# Nanobody substitutions against ribonuclease VapC

The target is ribonuclease VapC from Gemmatimonadota: MILVDTSIVIEFARKPTMPVARVVLSRKPAVCGIVLAELYTGVRTDAERTDLEATLRLFGHVPIAEPVWELTGRVSGAMARRGTKIKFQDAAIAATAIHVGLPLWTRDSHFTWVHAEFPELVLFDESDT

The starting nanobody, numbered sequentially along its chain, is: QVQLQESGGGVVGPGGSLRLACAFSGRTSSVEVMAWFRQTPGEERDFVAAILISDGETSYGDFVEGRFTITRDNAKNTVNLQMNFLKPEDTADYYCAAHKPSGTLFAYFYWGQGTQVTVSS

Here is the predicted structure of the unmutated complex.
Amino acid sequence: MILVDTSIVIEFARKPTMPVARVVLSRKPAVCGIVLAELYTGVRTDAERTDLEATLRLFGHVPIAEPVWELTGRVSGAMARRGTKIKFQDAAIAATAIHVGLPLWTRDSHFTWVHAEFPELVLFDESDT
Amino acid sequence: QVQLQESGGGVVGPGGSLRLACAFSGRTSSVEVMAWFRQTPGEERDFVAAILISDGETSYGDFVEGRFTITRDNAKNTVNLQMNFLKPEDTADYYCAAHKPSGTLFAYFYWGQGTQVTVSS
């Protein structure tokens, strides 16, 4: 199973390439609660909410377990000490992926910096399928 | 609003062929991906095939192994699944699905009601 961030959900929703569509349709990648919150923050109308919920039926769900919050702080702090500021949301997504042992699928290059510091974070590339 | 209707299901012997069709209607001008899924009772839907409406690029589930072909007829607003060399394990309800971008951060995804394929040994 694959964990996604908001960038992948939006790419699929707007105009997926076939490699992206194939992975979403065949592998049912998952979102965590941070990604859900980010997506719902972008909703402005009831019609958009309905559209989002229809899109989300194609994705699985990974809960953020309580131990993930301590790891989120460790990731965030390590990146800050390196002078590589990342959003708290990204630290939580990375920590979730590490905790559950899932590769992270993203378009955000900040996660390559997190991978360099935390090799346990494995990044997914749709071209490898 | 997009409406999907599958047809072409039925009963065939092993090694036989069937051609499924999915007619889509309504606000179809921006439908970007059409796909087929299949489902046996008590299991999750399994990906069969997808096609990009804009350029015809296709992809297939691994179990297909070259036996199925998805095609589009944009003039008729249909997508077809040619199923050859059918096996008993291909017995399932087959569902058509359509993905339509909303032009915002989100999309519409629609499902048909399904058509039964039975491959009897």

All structures and binding changes here are computational predictions, not experimental observations.

## Design 1

What does H to Q at position 99, in the binder's CDR3, do?

The design is predicted to bind better and becomes the baseline. H99 packs against target F12, A13 and P16 and hydrogen-bonds to the F12 backbone. Glutamine gives up packing but bonds to the backbones of both F12 and A13, which may explain the gain.

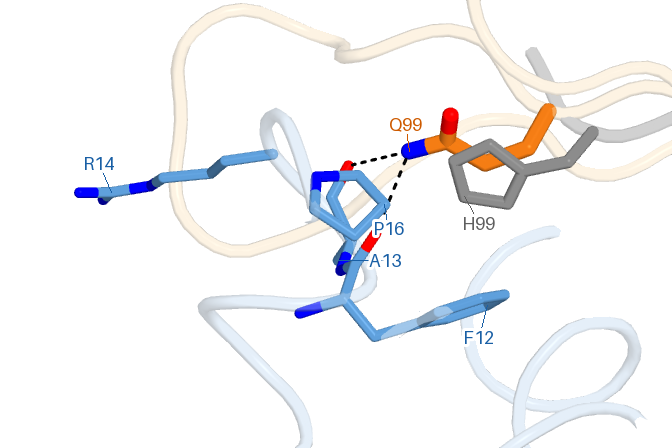
H to Q at position 99, with the old side chain gray, the new one orange, and target F12, A13, R14 and P16 blue. In every panel, a dashed line is a polar contact in that particular model; the text counts only contacts that most of the models share.

## Design 2

How does A to G at position 50, in CDR2, fare?

It is predicted to bind much worse, so alanine stays. Its methyl group rests on target M18, which glycine hardly reaches. Lost packing and a more flexible backbone could both contribute.

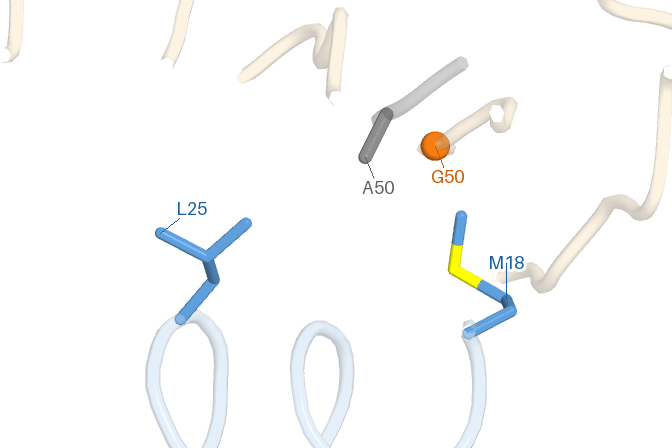
A to G at position 50, near target M18 and L25.

## Design 3

What follows from V to L at position 33 and M to I at position 34, in CDR1, with P to L at position 101 in CDR3?

The trio is predicted to bind better, and all three carry forward. Residue 33 moves from target P16 to F12 and A21, nonpolar partners suited to leucine. Residue 101 shifts from target R14 to K15, while residue 34 has no lasting contact before or after. No single substitution can be credited.

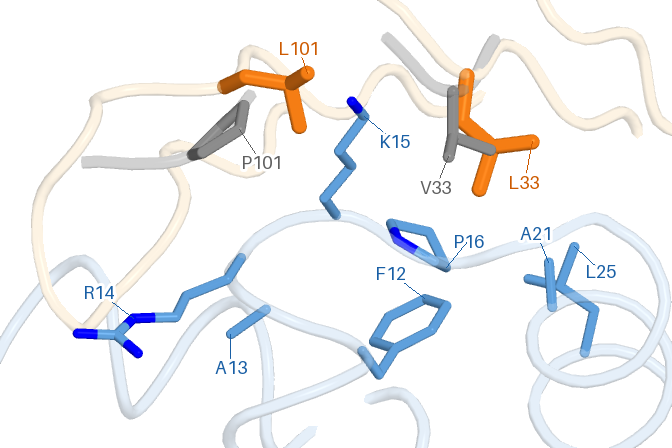
V to L at position 33 and P to L at position 101, with target F12, R14, K15, P16 and A21.

## Design 4

Does G to S at position 103, in CDR3, matter?

The design is predicted to bind about as well as the baseline, which is retained. Neither residue consistently touches the target, so the added hydroxyl probably finds no partner there.

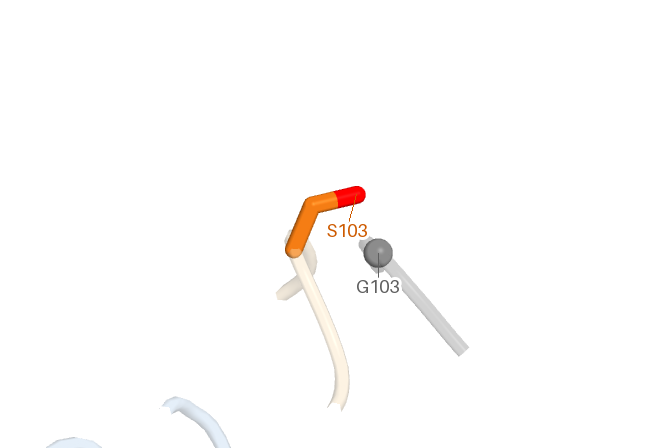
G to S at position 103, with no target residue near enough to show.

## Design 5

What comes of A to K at position 107, in CDR3?

This new baseline is predicted to bind better. Alanine packs on target A13 and shares a backbone hydrogen bond with it, whereas lysine's backbone bonds to target D51. Binder Y108 leaves D51 for target A13 and T55, and binder F106 gains contact with D51. A positive charge suits an acidic neighbor, but no salt bridge appears, so the benefit may come from the resettled loop.

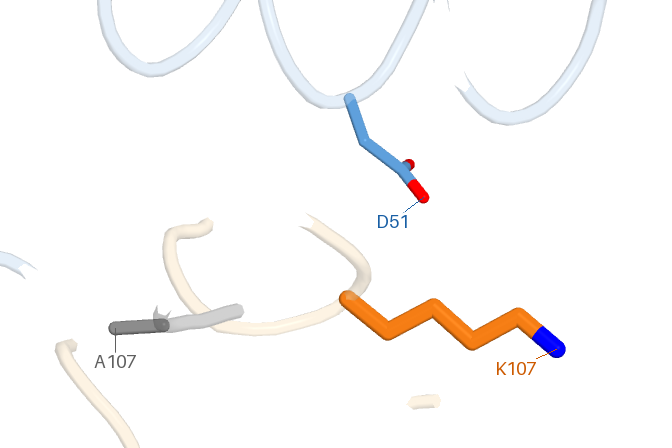
A to K at position 107 beside target D51, with the old binder overlaid on the new pose.

## Design 6

What is the effect of F to P at position 106, in CDR3?

The design is predicted to bind much worse and is dropped. Phenylalanine lies across target V43, E48 and D51, while proline touches only L52. The smaller ring probably cannot cover this patch, and it also constrains the loop's backbone.

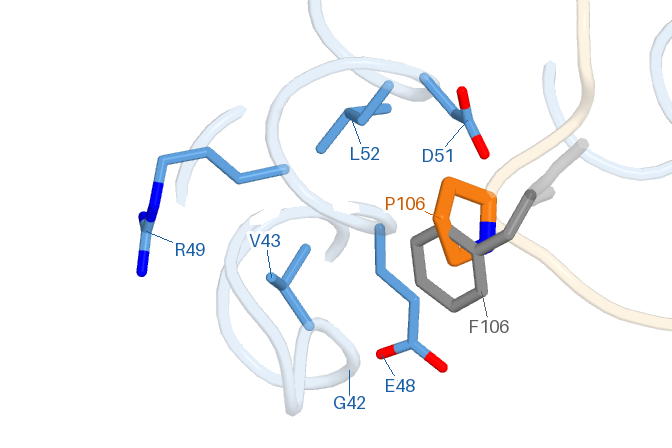
F to P at position 106, with target V43, E48, D51 and L52.

## Design 7

What happens with L to F at position 33?

It is predicted to bind much worse, and leucine stays. In this baseline, L33 only grazes target A21 and L25. Phenylalanine yields no reliable model of the complex, so crowding by the rigid ring is only a guess.

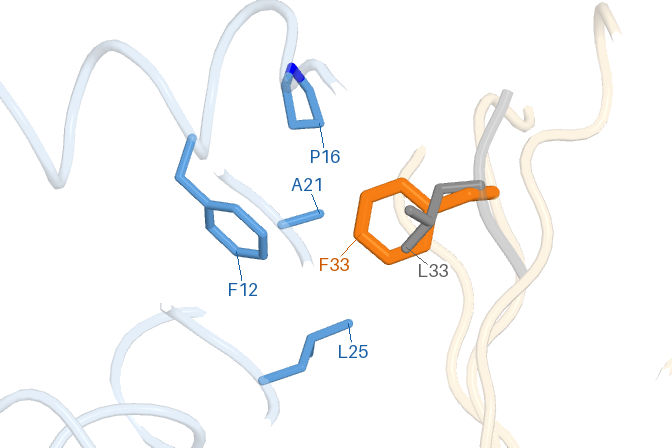
L to F at position 33, with target F12, P16, A21 and L25.

## Design 8

How does Q to H at position 99, restoring the starting residue, turn out?

Histidine is now predicted to bind better and joins the baseline. By this stage, glutamine bonds only to the target's F12 backbone and packs on F12 and P16. Histidine keeps these contacts and adds both packing and a backbone bond at A13, while binder Y108 gains target F12. In both comparisons, the favored residue bonds to F12 and A13 together, and the intervening substitutions apparently change which one can.

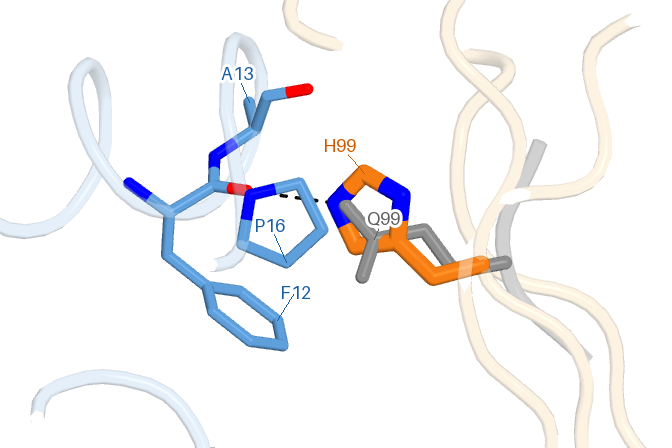
Q to H at position 99, with target F12, A13 and P16.

## Design 9

What does I to M at position 51, in CDR2, bring?

The design is predicted to bind worse and is set aside. Both residues just brush target M18, so the contacts do not explain the loss. Branched isoleucine may support the binder's own structure better.

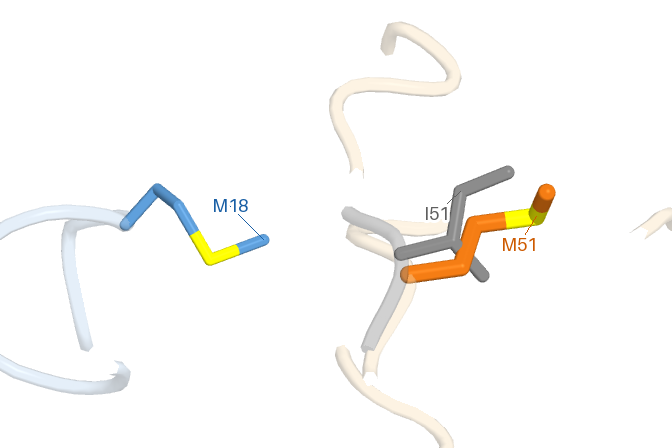
I to M at position 51, near target M18.

## Design 10

And what about I to D at position 51?

This one is predicted to bind much worse, so isoleucine remains. The faint contact with target M18 disappears, and binder H99 and Y108 stop packing on target F12, although binder L33 picks it up. A charge at a probably inward-facing position may unsettle the binding loops.

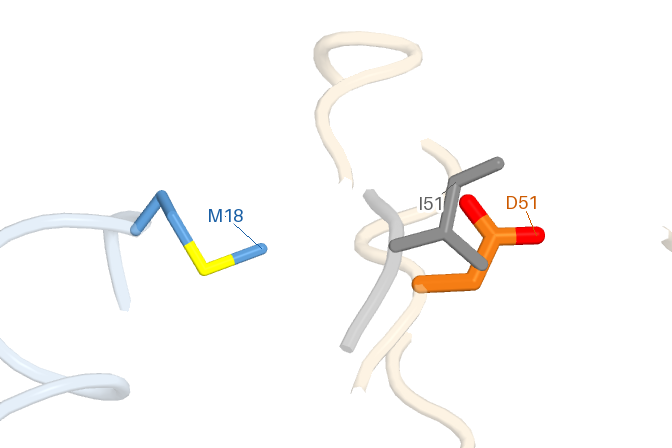
I to D at position 51, near target M18.

## Design 11

How does H to L at position 99 compare?

Leucine is predicted to bind much worse and is not kept. Its side chain cannot reproduce histidine's hydrogen bonds to target F12 and A13, and it scarcely meets F12. Binder Y108 also loses both residues, suggesting that H99 helps organize its surroundings.

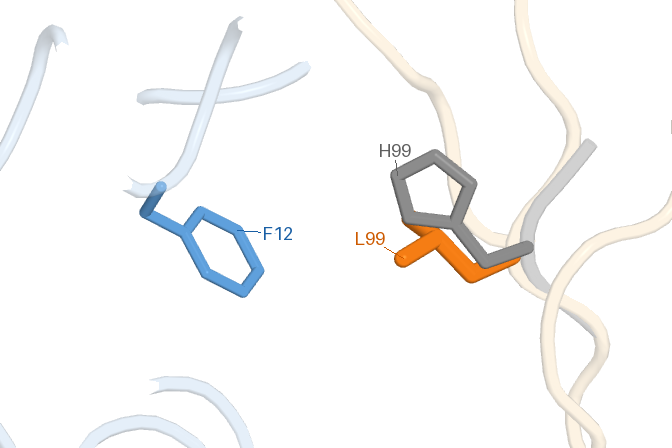
H to L at position 99 beside target F12, with the old binder overlaid on the new pose.

## Design 12

Where does H to W at position 99 lead?

It is predicted to bind much worse, leaving the baseline unchanged. Tryptophan packs along the target from F12 through P16 but lacks histidine's bonds to the backbone. Broader contact apparently cannot replace well-placed polar atoms.

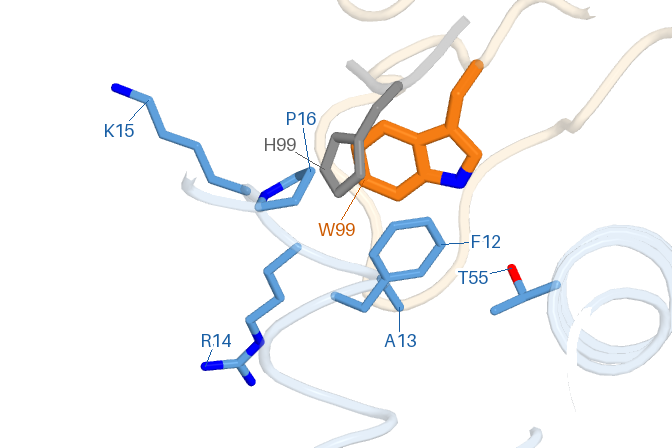
H to W at position 99, with target F12, A13, R14, K15 and P16.

## Design 13

What results from combining L to D at position 33, S to R at position 59 in CDR2, and H to W at position 99?

The combination is predicted to bind much worse and is discarded. In the baseline, binder L33 packs on target L25, S59 touches target M18 and hydrogen-bonds to R22, and H99 holds the target backbone. No dependable pose emerges for the variant. Aspartate beside a nonpolar patch and arginine beside R22 are plausible liabilities, but W99 is already unfavorable alone.

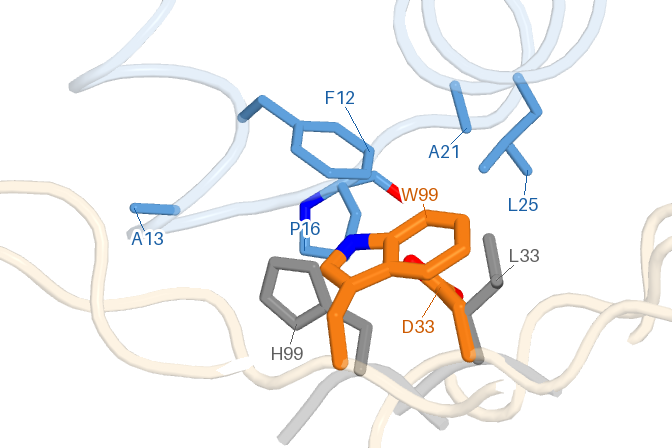
H to W at position 99 and L to D at position 33, overlaid on the earlier pose with target F12, A13, P16, A21 and L25.

## Design 14

What changes with L to A at position 105, in CDR3?

The design is predicted to bind much worse, so leucine is retained. L105 packs on target I10, whereas alanine only skims target R14. Binder F106 also loses target E48, and binder E44 loses its salt bridge to target K28. Removing a hydrophobic anchor may shift the whole pose.

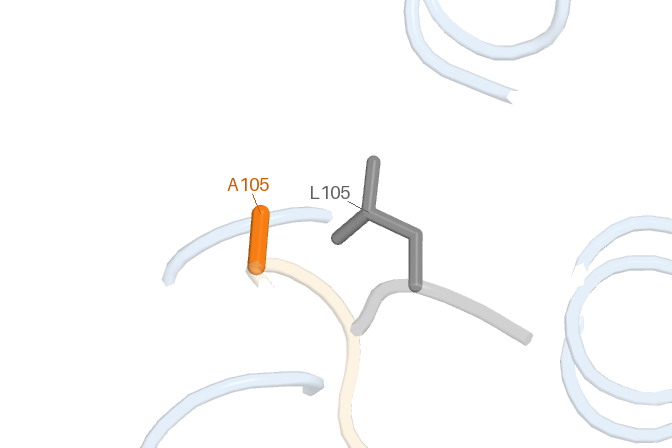
L to A at position 105, with the old binder overlaid on the new pose and no target residue in range.

## Design 15

How do L to F at position 52 in CDR2, L to R at position 105, and F to N at position 106 perform together?

They are predicted to bind much worse, and none is kept. F52 retains target M18 and adds T17. However, R105 loses target I10, and N106 loses target G42, V43, E48 and L52. The two polar replacements are the likelier cause, though the effects cannot be separated.

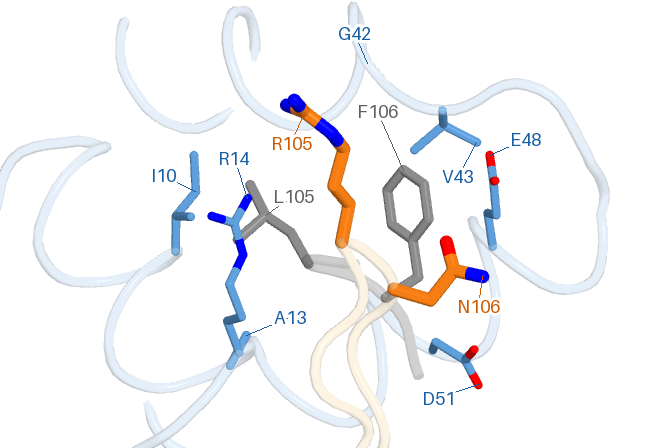
F to N at position 106 and L to R at position 105, with target I10, G42, V43 and E48.

## Design 16

What does F to H at position 106 do?

Histidine is predicted to bind much worse, and phenylalanine stays. The smaller, more polar ring touches target E48 and D51 but gives up G42, V43 and L52. Aromatic character alone seems insufficient without nonpolar coverage.

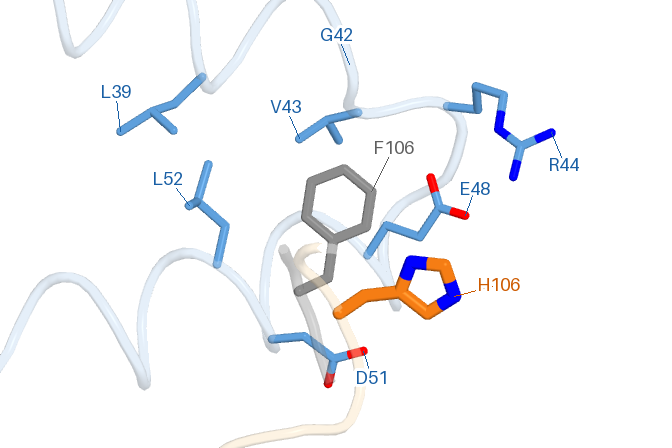
F to H at position 106, with target G42, V43, E48, D51 and L52.

## Design 17

What comes of I to T at position 51, L to Y at position 52, and Y to R at position 108 in CDR3?

The design is predicted to bind much worse and is not adopted. Y52 keeps target M18 and adds a hydrogen bond to the P16 backbone, while T51 loses its light touch on M18. Binder Y108 packs on target F12, A13 and T55, but arginine only brushes T55. Losing that ring may matter most, although position 51 is also sensitive.

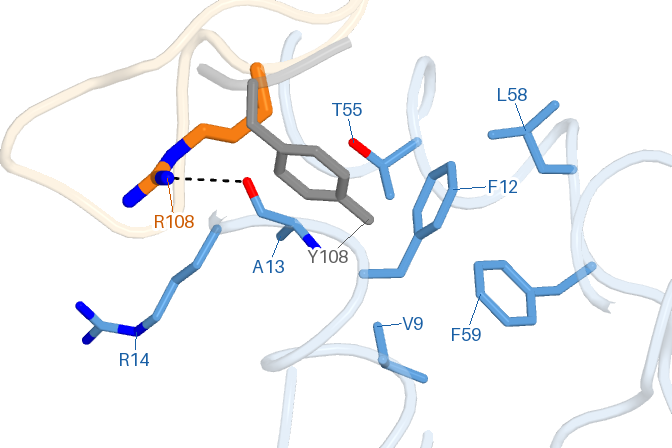
Y to R at position 108, with target F12, A13 and T55.

## What VapC wants from a binder

The best overall is design 8, predicted to bind much better than the start, with a confidently modelled interface. It carries L33, I34, L101 and K107, with histidine restored at position 99.

Its sequence is: QVQLQESGGGVVGPGGSLRLACAFSGRTSSVELIAWFRQTPGEERDFVAAILISDGETSYGDFVEGRFTITRDNAKNTVNLQMNFLKPEDTADYYCAAHKLSGTLFKYFYWGQGTQVTVSS

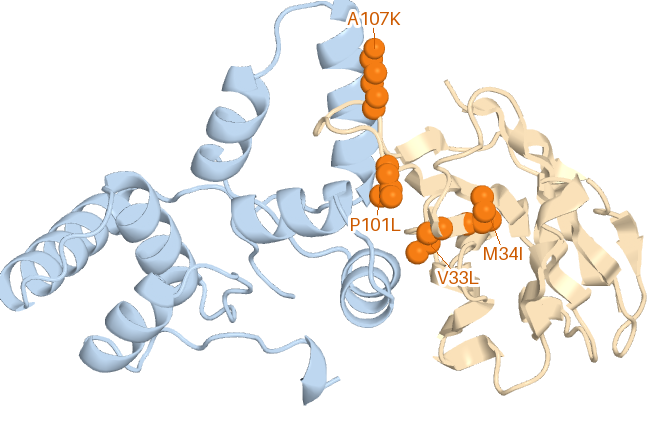
The final complex, with the target pale blue, the binder pale orange, and side chains that differ from the start as orange spheres.

The predictions favor a CDR3 that combines precise hydrogen bonding with hydrophobic packing. Position 99 needs a polar side chain that reaches the target's F12 and A13 backbone, best supplied here by histidine. Binder L105 covers target I10, F106 covers target V43 and L52, and K107 sits against target D51. Binder Y108 and F109 add aromatic packing around target F12.

Elsewhere, the models place binder L33, F37 and F47 on target L25, and binder L52, E57 and S59 around target M18. They favor keeping A50 and I51 in the binder, even though I51 has little direct contact.

The predictions disfavor smaller or more polar residues at binder positions 105 and 106, leucine or tryptophan at 99, phenylalanine at 33, glycine at 50, and methionine or especially aspartate at 51.